The target is the DUF1652 domain-containing protein from Pseudomonas.

Target sequence: MLSHLELRHLFESAFLPTECKCTVSSDRTISIQLINPRTRKVEVSRSAVPISGLTSSRAIANLVAELKEELRIWPIAHQDLRHNRR

Starting binder, a 92-residue minibinder: NSEVEARIRAYERFLKLADDDAEKVDPELVAKLKKKLKKAIEELKRLVEEYERKGGKLPPPEFMKKAQEIFEKILRLLAEIDYVDEEARKAQ

A model of the two together, with the target as the first chain:
Amino acid sequence: MLSHLELRHLFESAFLPTECKCTVSSDRTISIQLINPRTRKVEVSRSAVPISGLTSSRAIANLVAELKEELRIWPIAHQDLRHNRR
Amino acid sequence: NSEVEARIRAYERFLKLADDDAEKVDPELVAKLKKKLKKAIEELKRLVEEYERKGGKLPPPEFMKKAQEIFEKILRLLAEIDYVDEEARKAQ
């Protein structure tokens, strides 16, 4: 089982270059904020995620996929989509 | 005990979980995804082994970027597999 520190490192790696801020609460939940590195605004926030639900690689991967979809649906200002086709 | 060491160790722990999940994948439904997942897991394991073989010295930034890219590939494959498995369960 991964520690909350190990989970933090994984989430921080999963969203680069978008900054990921992970905090663990005393009620055994984790909060995840995805921060636009240019504006410092929180673009996506998920709170009260039970750590007990993050015990498999599939569970971790599903949460990352959900958050990446939220970034696409709620794009960071218009910067990422403007760069993609050449 | 550096930031890099902590990240490599987190990858190593994650890979143990990914091995377990890869073995549970139904080969008839997702054989190509399972093969791709196992290959990506082995790629990241090779990077972890290389880091440890070099005595844990600070690797170049390109090494850490490659590790991150493989980690993201593993996450994507796991999410795709989970979606396919979930759809198959709904059909039953």

Every structure and every outcome here was computed, not measured, so whether any of these designs really binds is unknown.

The first round carried two mutations in the binder's first helix, A6Q and A18H. The binder's Ala6 had packed against the target's His9, while Ala18 only grazed the target's Ser57. Predicted affinity was far lower, and the starting design remained the running best. Neither new side chain settled into a reliable position in the model, so the contacts can't say what went wrong. One plausible reading is that larger polar groups had trouble where small alanines had fitted.

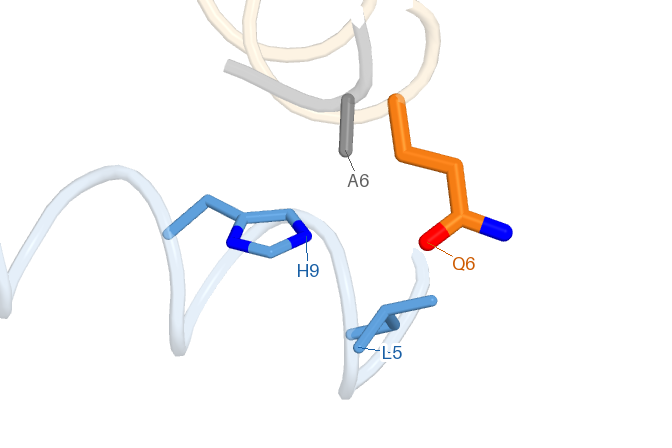
Close-up of A6Q, with the old side chain in gray, the new one in orange, and the target's Leu5 and His9 in blue. In every panel, a dashed line is a polar contact in that particular model; some don't hold up in repeat predictions, and the text doesn't count them.

Next came Q68E and F71V, both in the binder's third helix. Gln68 had hydrogen-bonded to the backbone of the target's Ser13 and packed on Leu16; Phe71 had covered the target's Leu10, Ser13 and Ala14. The pair came out behind in the prediction, and neither mutation was kept. Glu68 still packed on Leu16 but lost the hydrogen bond, and Val71 made only light contact with Leu10 and Ser13. Valine is smaller than phenylalanine, which probably left less nonpolar contact, though the round can't separate the two changes.

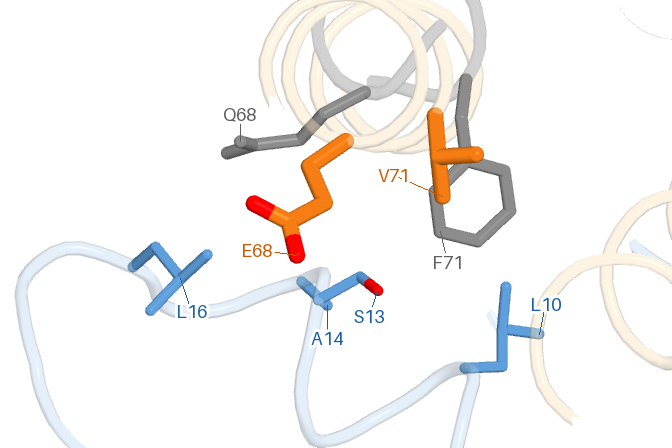
Close-up of Q68E and F71V beside the target's Leu10, Ser13, Ala14 and Leu16.

The third round returned to helix 1 with R7I and D21H. The binder's Arg7 had hydrogen-bonded to the target's Ser13. Asp21 had done more: hydrogen bonds to the backbone of Ser57 and Arg58 and to Ser57 itself, plus packing on Arg58. The double mutant was predicted to impair binding severely, so the running best stood. Neither new residue could be placed with confidence. Replacing an acid beside the target's Arg58 probably cost favorable charge, but with two mutations together that stays a suspicion.

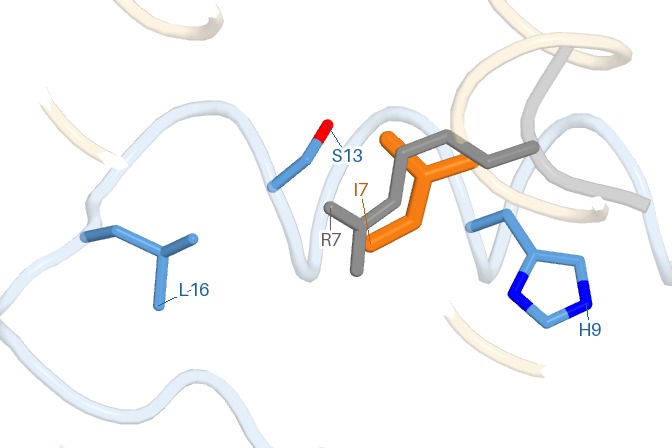
Close-up of R7I, with the target's His9, Ser13 and Leu16.

Then F14L in helix 1 was paired with I81L in helix 3. The binder's Phe14 had packed on the target's Leu10, Ser57 and Ile60, whereas Ile81 had only brushed Arg58. Predicted affinity fell by a large margin, and both mutations were dropped. Leu14 kept Leu10 and Ser57 but not Ile60, and the neighboring Tyr11 lost its contacts with Leu10 and Ser13. Leucine is smaller than phenylalanine and has no aromatic ring, so it likely filled this nonpolar patch less well.

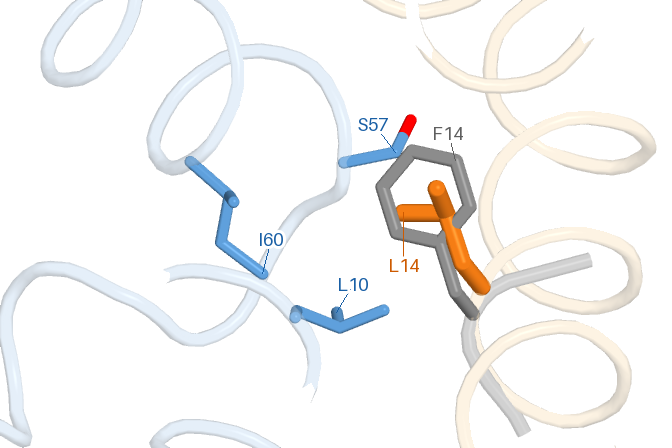
Close-up of F14L against the target's Leu10, Ser57 and Ile60.

The fifth round joined E5R in helix 1 to E72V in helix 3. The binder's Glu5 had no lasting contact with the target; Glu72 skimmed Ser13, Ala14, Phe15, Leu16 and Lys68. This pair came out ahead in the prediction, and both mutations were carried forward. Val72 now packed on the target's Ala14. Elsewhere, the binder's Arg9 gained a salt bridge with Glu6, while Arg7 lost its hydrogen bond to Ser13. A nonpolar side chain suits a neighbor like alanine, which may be part of the gain, but Arg5 still touched nothing steadily and its share is unknown.

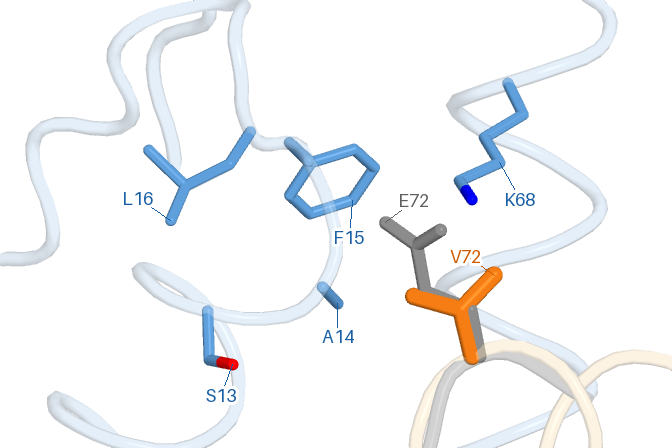
Close-up of E72V, with the target's Ser13, Ala14, Phe15, Leu16 and Lys68.

On that new background, L17Q and D82N were tried. The binder's Leu17, in helix 1, had packed on the target's Leu2, Ser56 and Ser57. Asp82, in helix 3, had packed on Arg58 and Asn62, with a salt bridge to the first and a hydrogen bond to the second. Predicted affinity was lower, and the running best was unchanged. Gln17 gave up its packing for a hydrogen bond to the backbone of Thr55. Asn82 kept hydrogen bonds to Arg58 and Asn62 but, being neutral, could no longer form the salt bridge. Either loss might explain the drop.

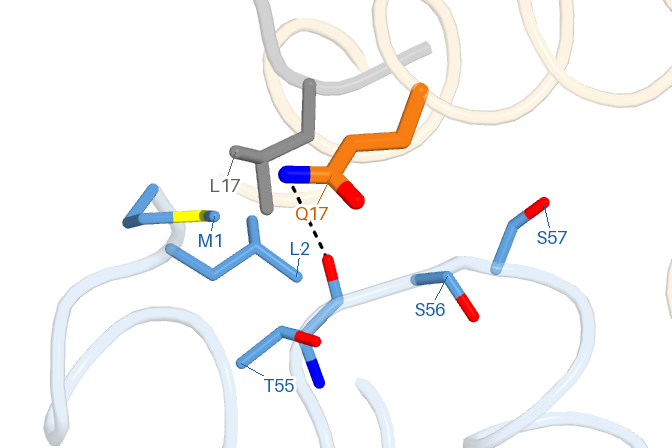
Close-up of L17Q, with the target's Met1, Leu2, Thr55, Ser56 and Ser57.

Round seven made a single mutation, R7L. By this stage the binder's Arg7 was only skimming the target's His9, Ser13 and Leu16. R7L was predicted to improve binding, and it joined the running best. Leu7 packed on His9, even though the salt bridge between the binder's Arg9 and the target's Glu6 was lost. Since nothing else had changed, the gain belongs to this mutation; a nonpolar side chain probably made better use of the spot than a loosely held charge.

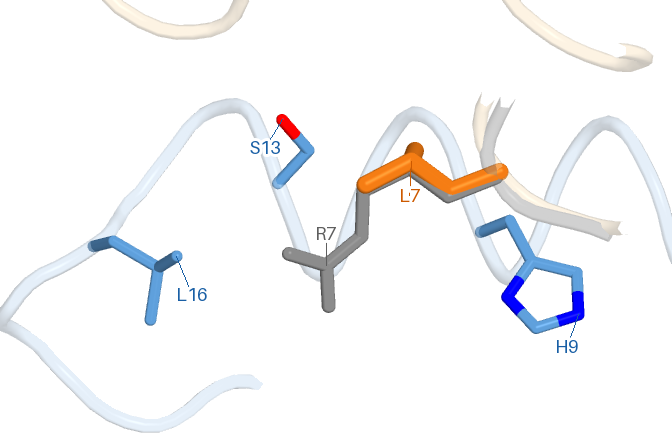
Close-up of R7L beside the target's His9, Ser13 and Leu16.

The neighbors came next: R9Q and A10R. The binder's Arg9 now made only faint contact with the target's Glu6, and Ala10 packed on Glu6 and Leu10. The pair fell far behind in the prediction and was not kept. Gln9 had no steady contact. Arg10 reached Glu6 and His9, but the binder's Ala6 and Leu7 both lost their packing on His9, and Tyr11 lost its hydrogen bond to Ser13. A long, charged side chain in a small residue's place likely disturbed the residues around it.

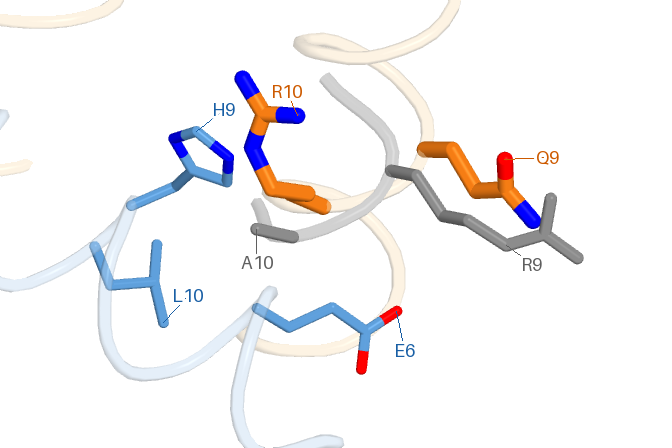
Close-up of R9Q and A10R, with the target's Glu6, His9 and Leu10.

Position 17 was then tested alone, with L17R. The binder's Leu17 was still packed on the target's Leu2, Ser56 and Ser57. Predicted affinity dropped sharply, and leucine stayed. Arg17 had no dependable position in the model, so there are no new contacts to interpret. Putting a charge where a nonpolar side chain had packed is the likeliest problem.

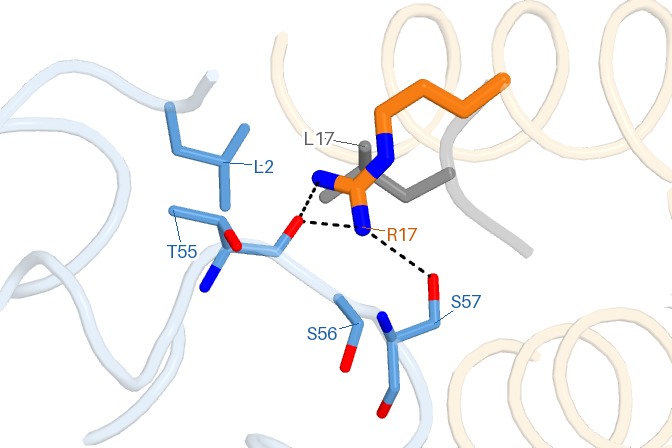
Close-up of L17R near the target's Leu2, Thr55, Ser56 and Ser57.

L7I and Q68K followed. The binder's Leu7 packed on the target's His9, and Gln68 held its hydrogen bond to the backbone of Ser13 and its packing on Leu16. Together they were predicted to impair binding, so neither advanced. Ile7 still packed on His9, while Lys68 made only slight contact with Ser13 and Leu16. That points toward the loss of the glutamine's contacts, although the pairing prevents a firm verdict.

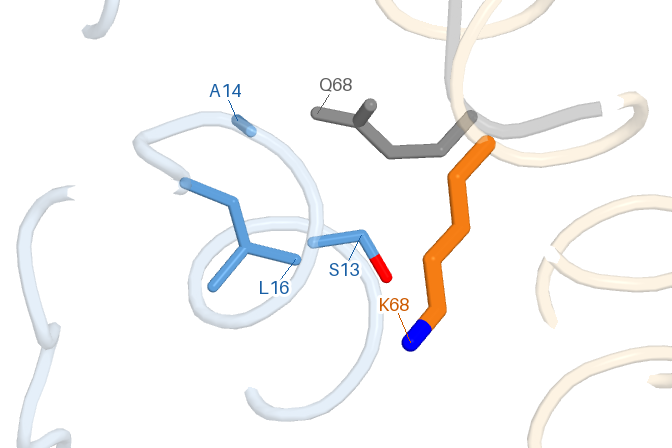
Close-up of Q68K, with the target's Ser13, Ala14 and Leu16.

Another single mutation, D21L, came next. The binder's Asp21 was making its hydrogen bonds to Ser57 and to the backbone of Ser57 and Arg58, and packing on Arg58. The change came out far behind in the prediction, and aspartate was retained. Leu21 could not be placed reliably. Leucine can neither hydrogen-bond through its side chain nor offer a negative charge near the target's arginine, which fits the size of the loss.

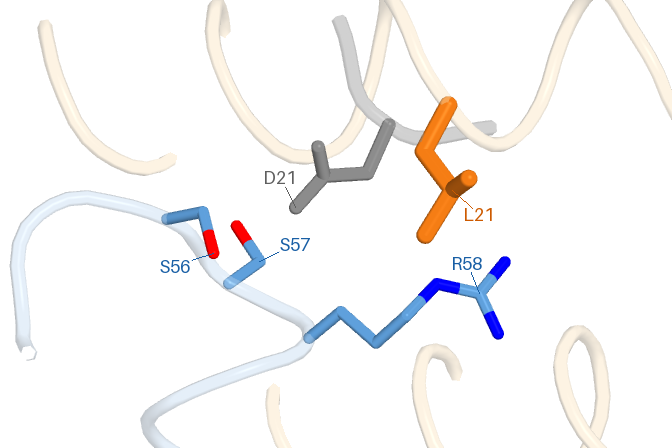
Close-up of D21L, with the target's Ser56, Ser57 and Arg58.

Round twelve combined K16E in helix 1 with D85E in helix 3. The binder's Lys16 had no steady contact with the target; Asp85 formed a salt bridge with Arg58. Predicted affinity was higher, and both mutations entered the running best. Glu85 kept the salt bridge and Glu16 still touched nothing steadily, so the listed contacts don't explain the gain. Extra negative charge on the binder may have helped, but that is only a guess.

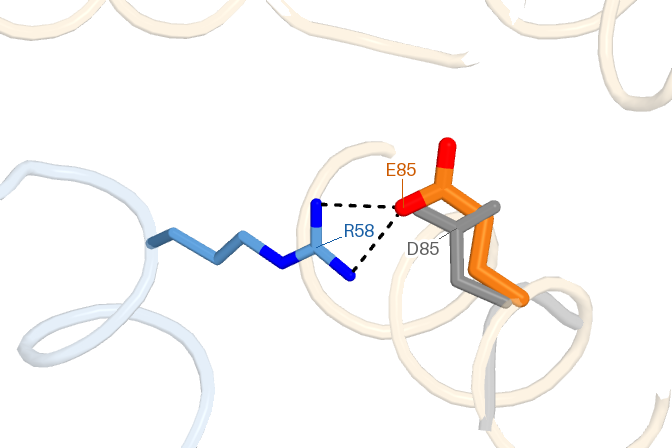
Close-up of D85E near the target's Arg58, with the old binder laid onto the new pose.

D20E was tried by itself. The binder's Asp20, in helix 1, had no steady contact with the target. The prediction was essentially level with the running best, which was left as it was. Glu20 had no steady contact either, and the charge was the same, so little reason for a shift was visible.

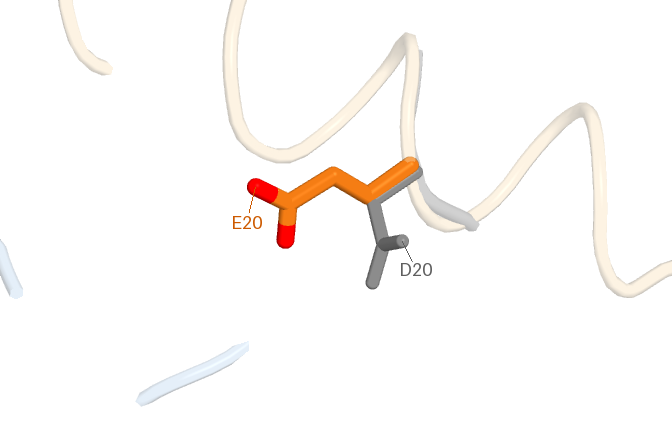
Close-up of D20E, where no target residue is close enough to be drawn.

Positions 7 and 68 were then revisited with L7N and Q68F. Leu7 was packing on the target's His9, and Gln68 was bonded to the backbone of Ser13 and packed on Leu16. The pair was predicted to impair binding badly and was set aside. Asn7 hardly met His9. Phe68 packed on Ser13 and Leu16, but the binder's Tyr11 and Phe71 lost their packing on Ser13. A polar residue at 7 and a bulky one at 68 may both have contributed.

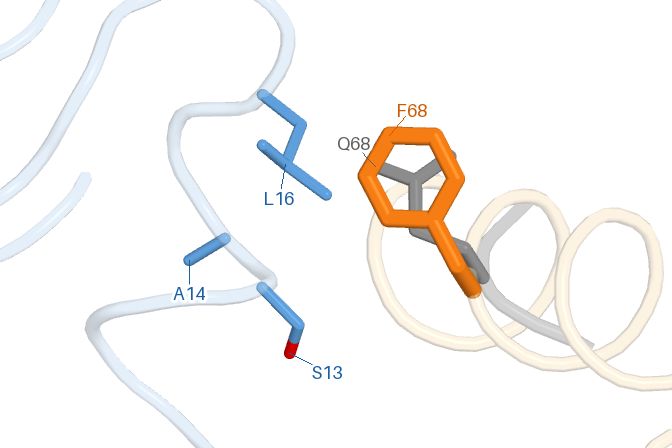
Close-up of Q68F, with the target's Ser13, Ala14 and Leu16.

Helix 3 then received L75E and E86K. The binder's Leu75 packed on the target's Ala61 and Val64; Glu86 had no steady contact. Predicted affinity was far lower, and neither was kept. Both new side chains lacked a trustworthy position. A charged group facing nonpolar Ala61 and Val64 is the more likely culprit, though E86K wasn't tested separately.

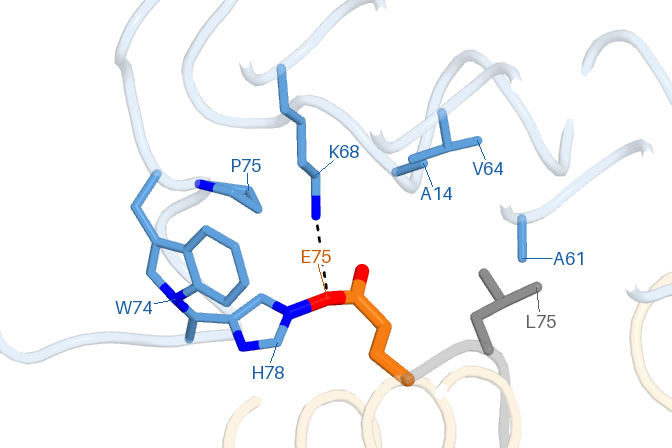
Close-up of L75E, with the target's Ala14, Ala61, Val64, Lys68, Trp74, Pro75 and His78.

Finally, R13K was combined with F71L. The binder's Arg13 had packed on the target's Leu2 and Glu6, with a salt bridge to Glu6 and a hydrogen bond to the backbone of Met1. Phe71 had packed on Leu10, Ser13 and Ala14. The result was about even with the running best, so neither was adopted. Lys13 kept only Leu2, and Leu71 kept Leu10 and Ala14. Leucine may have preserved enough nonpolar contact, but opposing effects could also have canceled out.

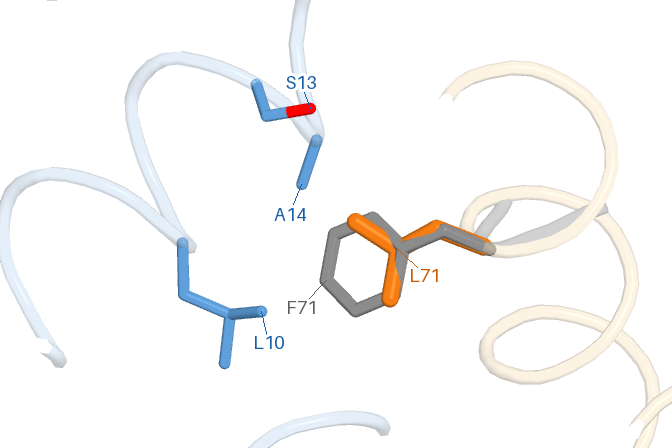
Close-up of F71L, with the target's Leu10, Ser13 and Ala14.

The overall best was therefore the design from the K16E/D85E round, which also carried E5R, E72V and R7L. Its predicted affinity was far higher than the starting design's.

Final binder: NSEVRALIRAYERFLELADDDAEKVDPELVAKLKKKLKKAIEELKRLVEEYERKGGKLPPPEFMKKAQEIFVKILRLLAEIDYVEEEARKAQ

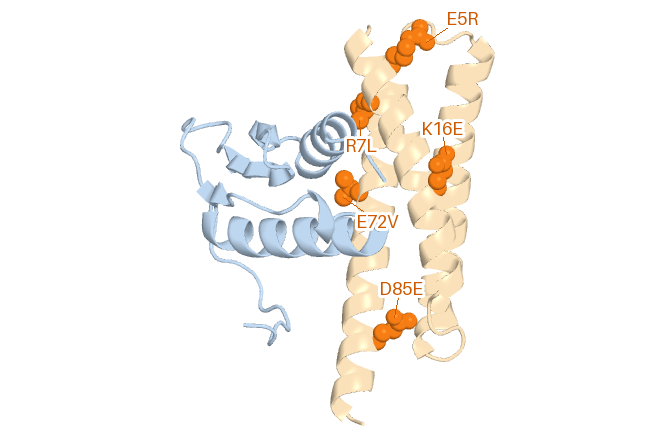
The whole final complex, target in pale blue and binder in pale orange, with side chains that differ from the start shown as orange spheres.

What did the predictions favor for this target? First, nonpolar side chains along the binder's helices 1 and 3. Leu17 had the clearest support, since arginine alone was costly there. Leucine also beat arginine at 7, against the target's His9. Phe14 and Leu75 looked important too, but their replacements were tested only in pairs. At 71, valine appeared in a weaker pair and leucine in a level one, so some nonpolar bulk seems useful. Val72 arrived in a favorable pair.

Second, the target's Arg58 called for acids. Asp21 was strongly favored over leucine, and Asp82 and Glu85 both formed salt bridges with Arg58, although the evidence for 82 and 85 came from paired changes. Gln68 suited the backbone of Ser13: glutamate, lysine and phenylalanine all appeared in weaker pairs.

The things to avoid are charge in the nonpolar patches, loss of the acid at 21 and, more tentatively, bulky polar groups at Ala6 and Ala10. Position 20 tolerated a like-charged swap and offered little to gain.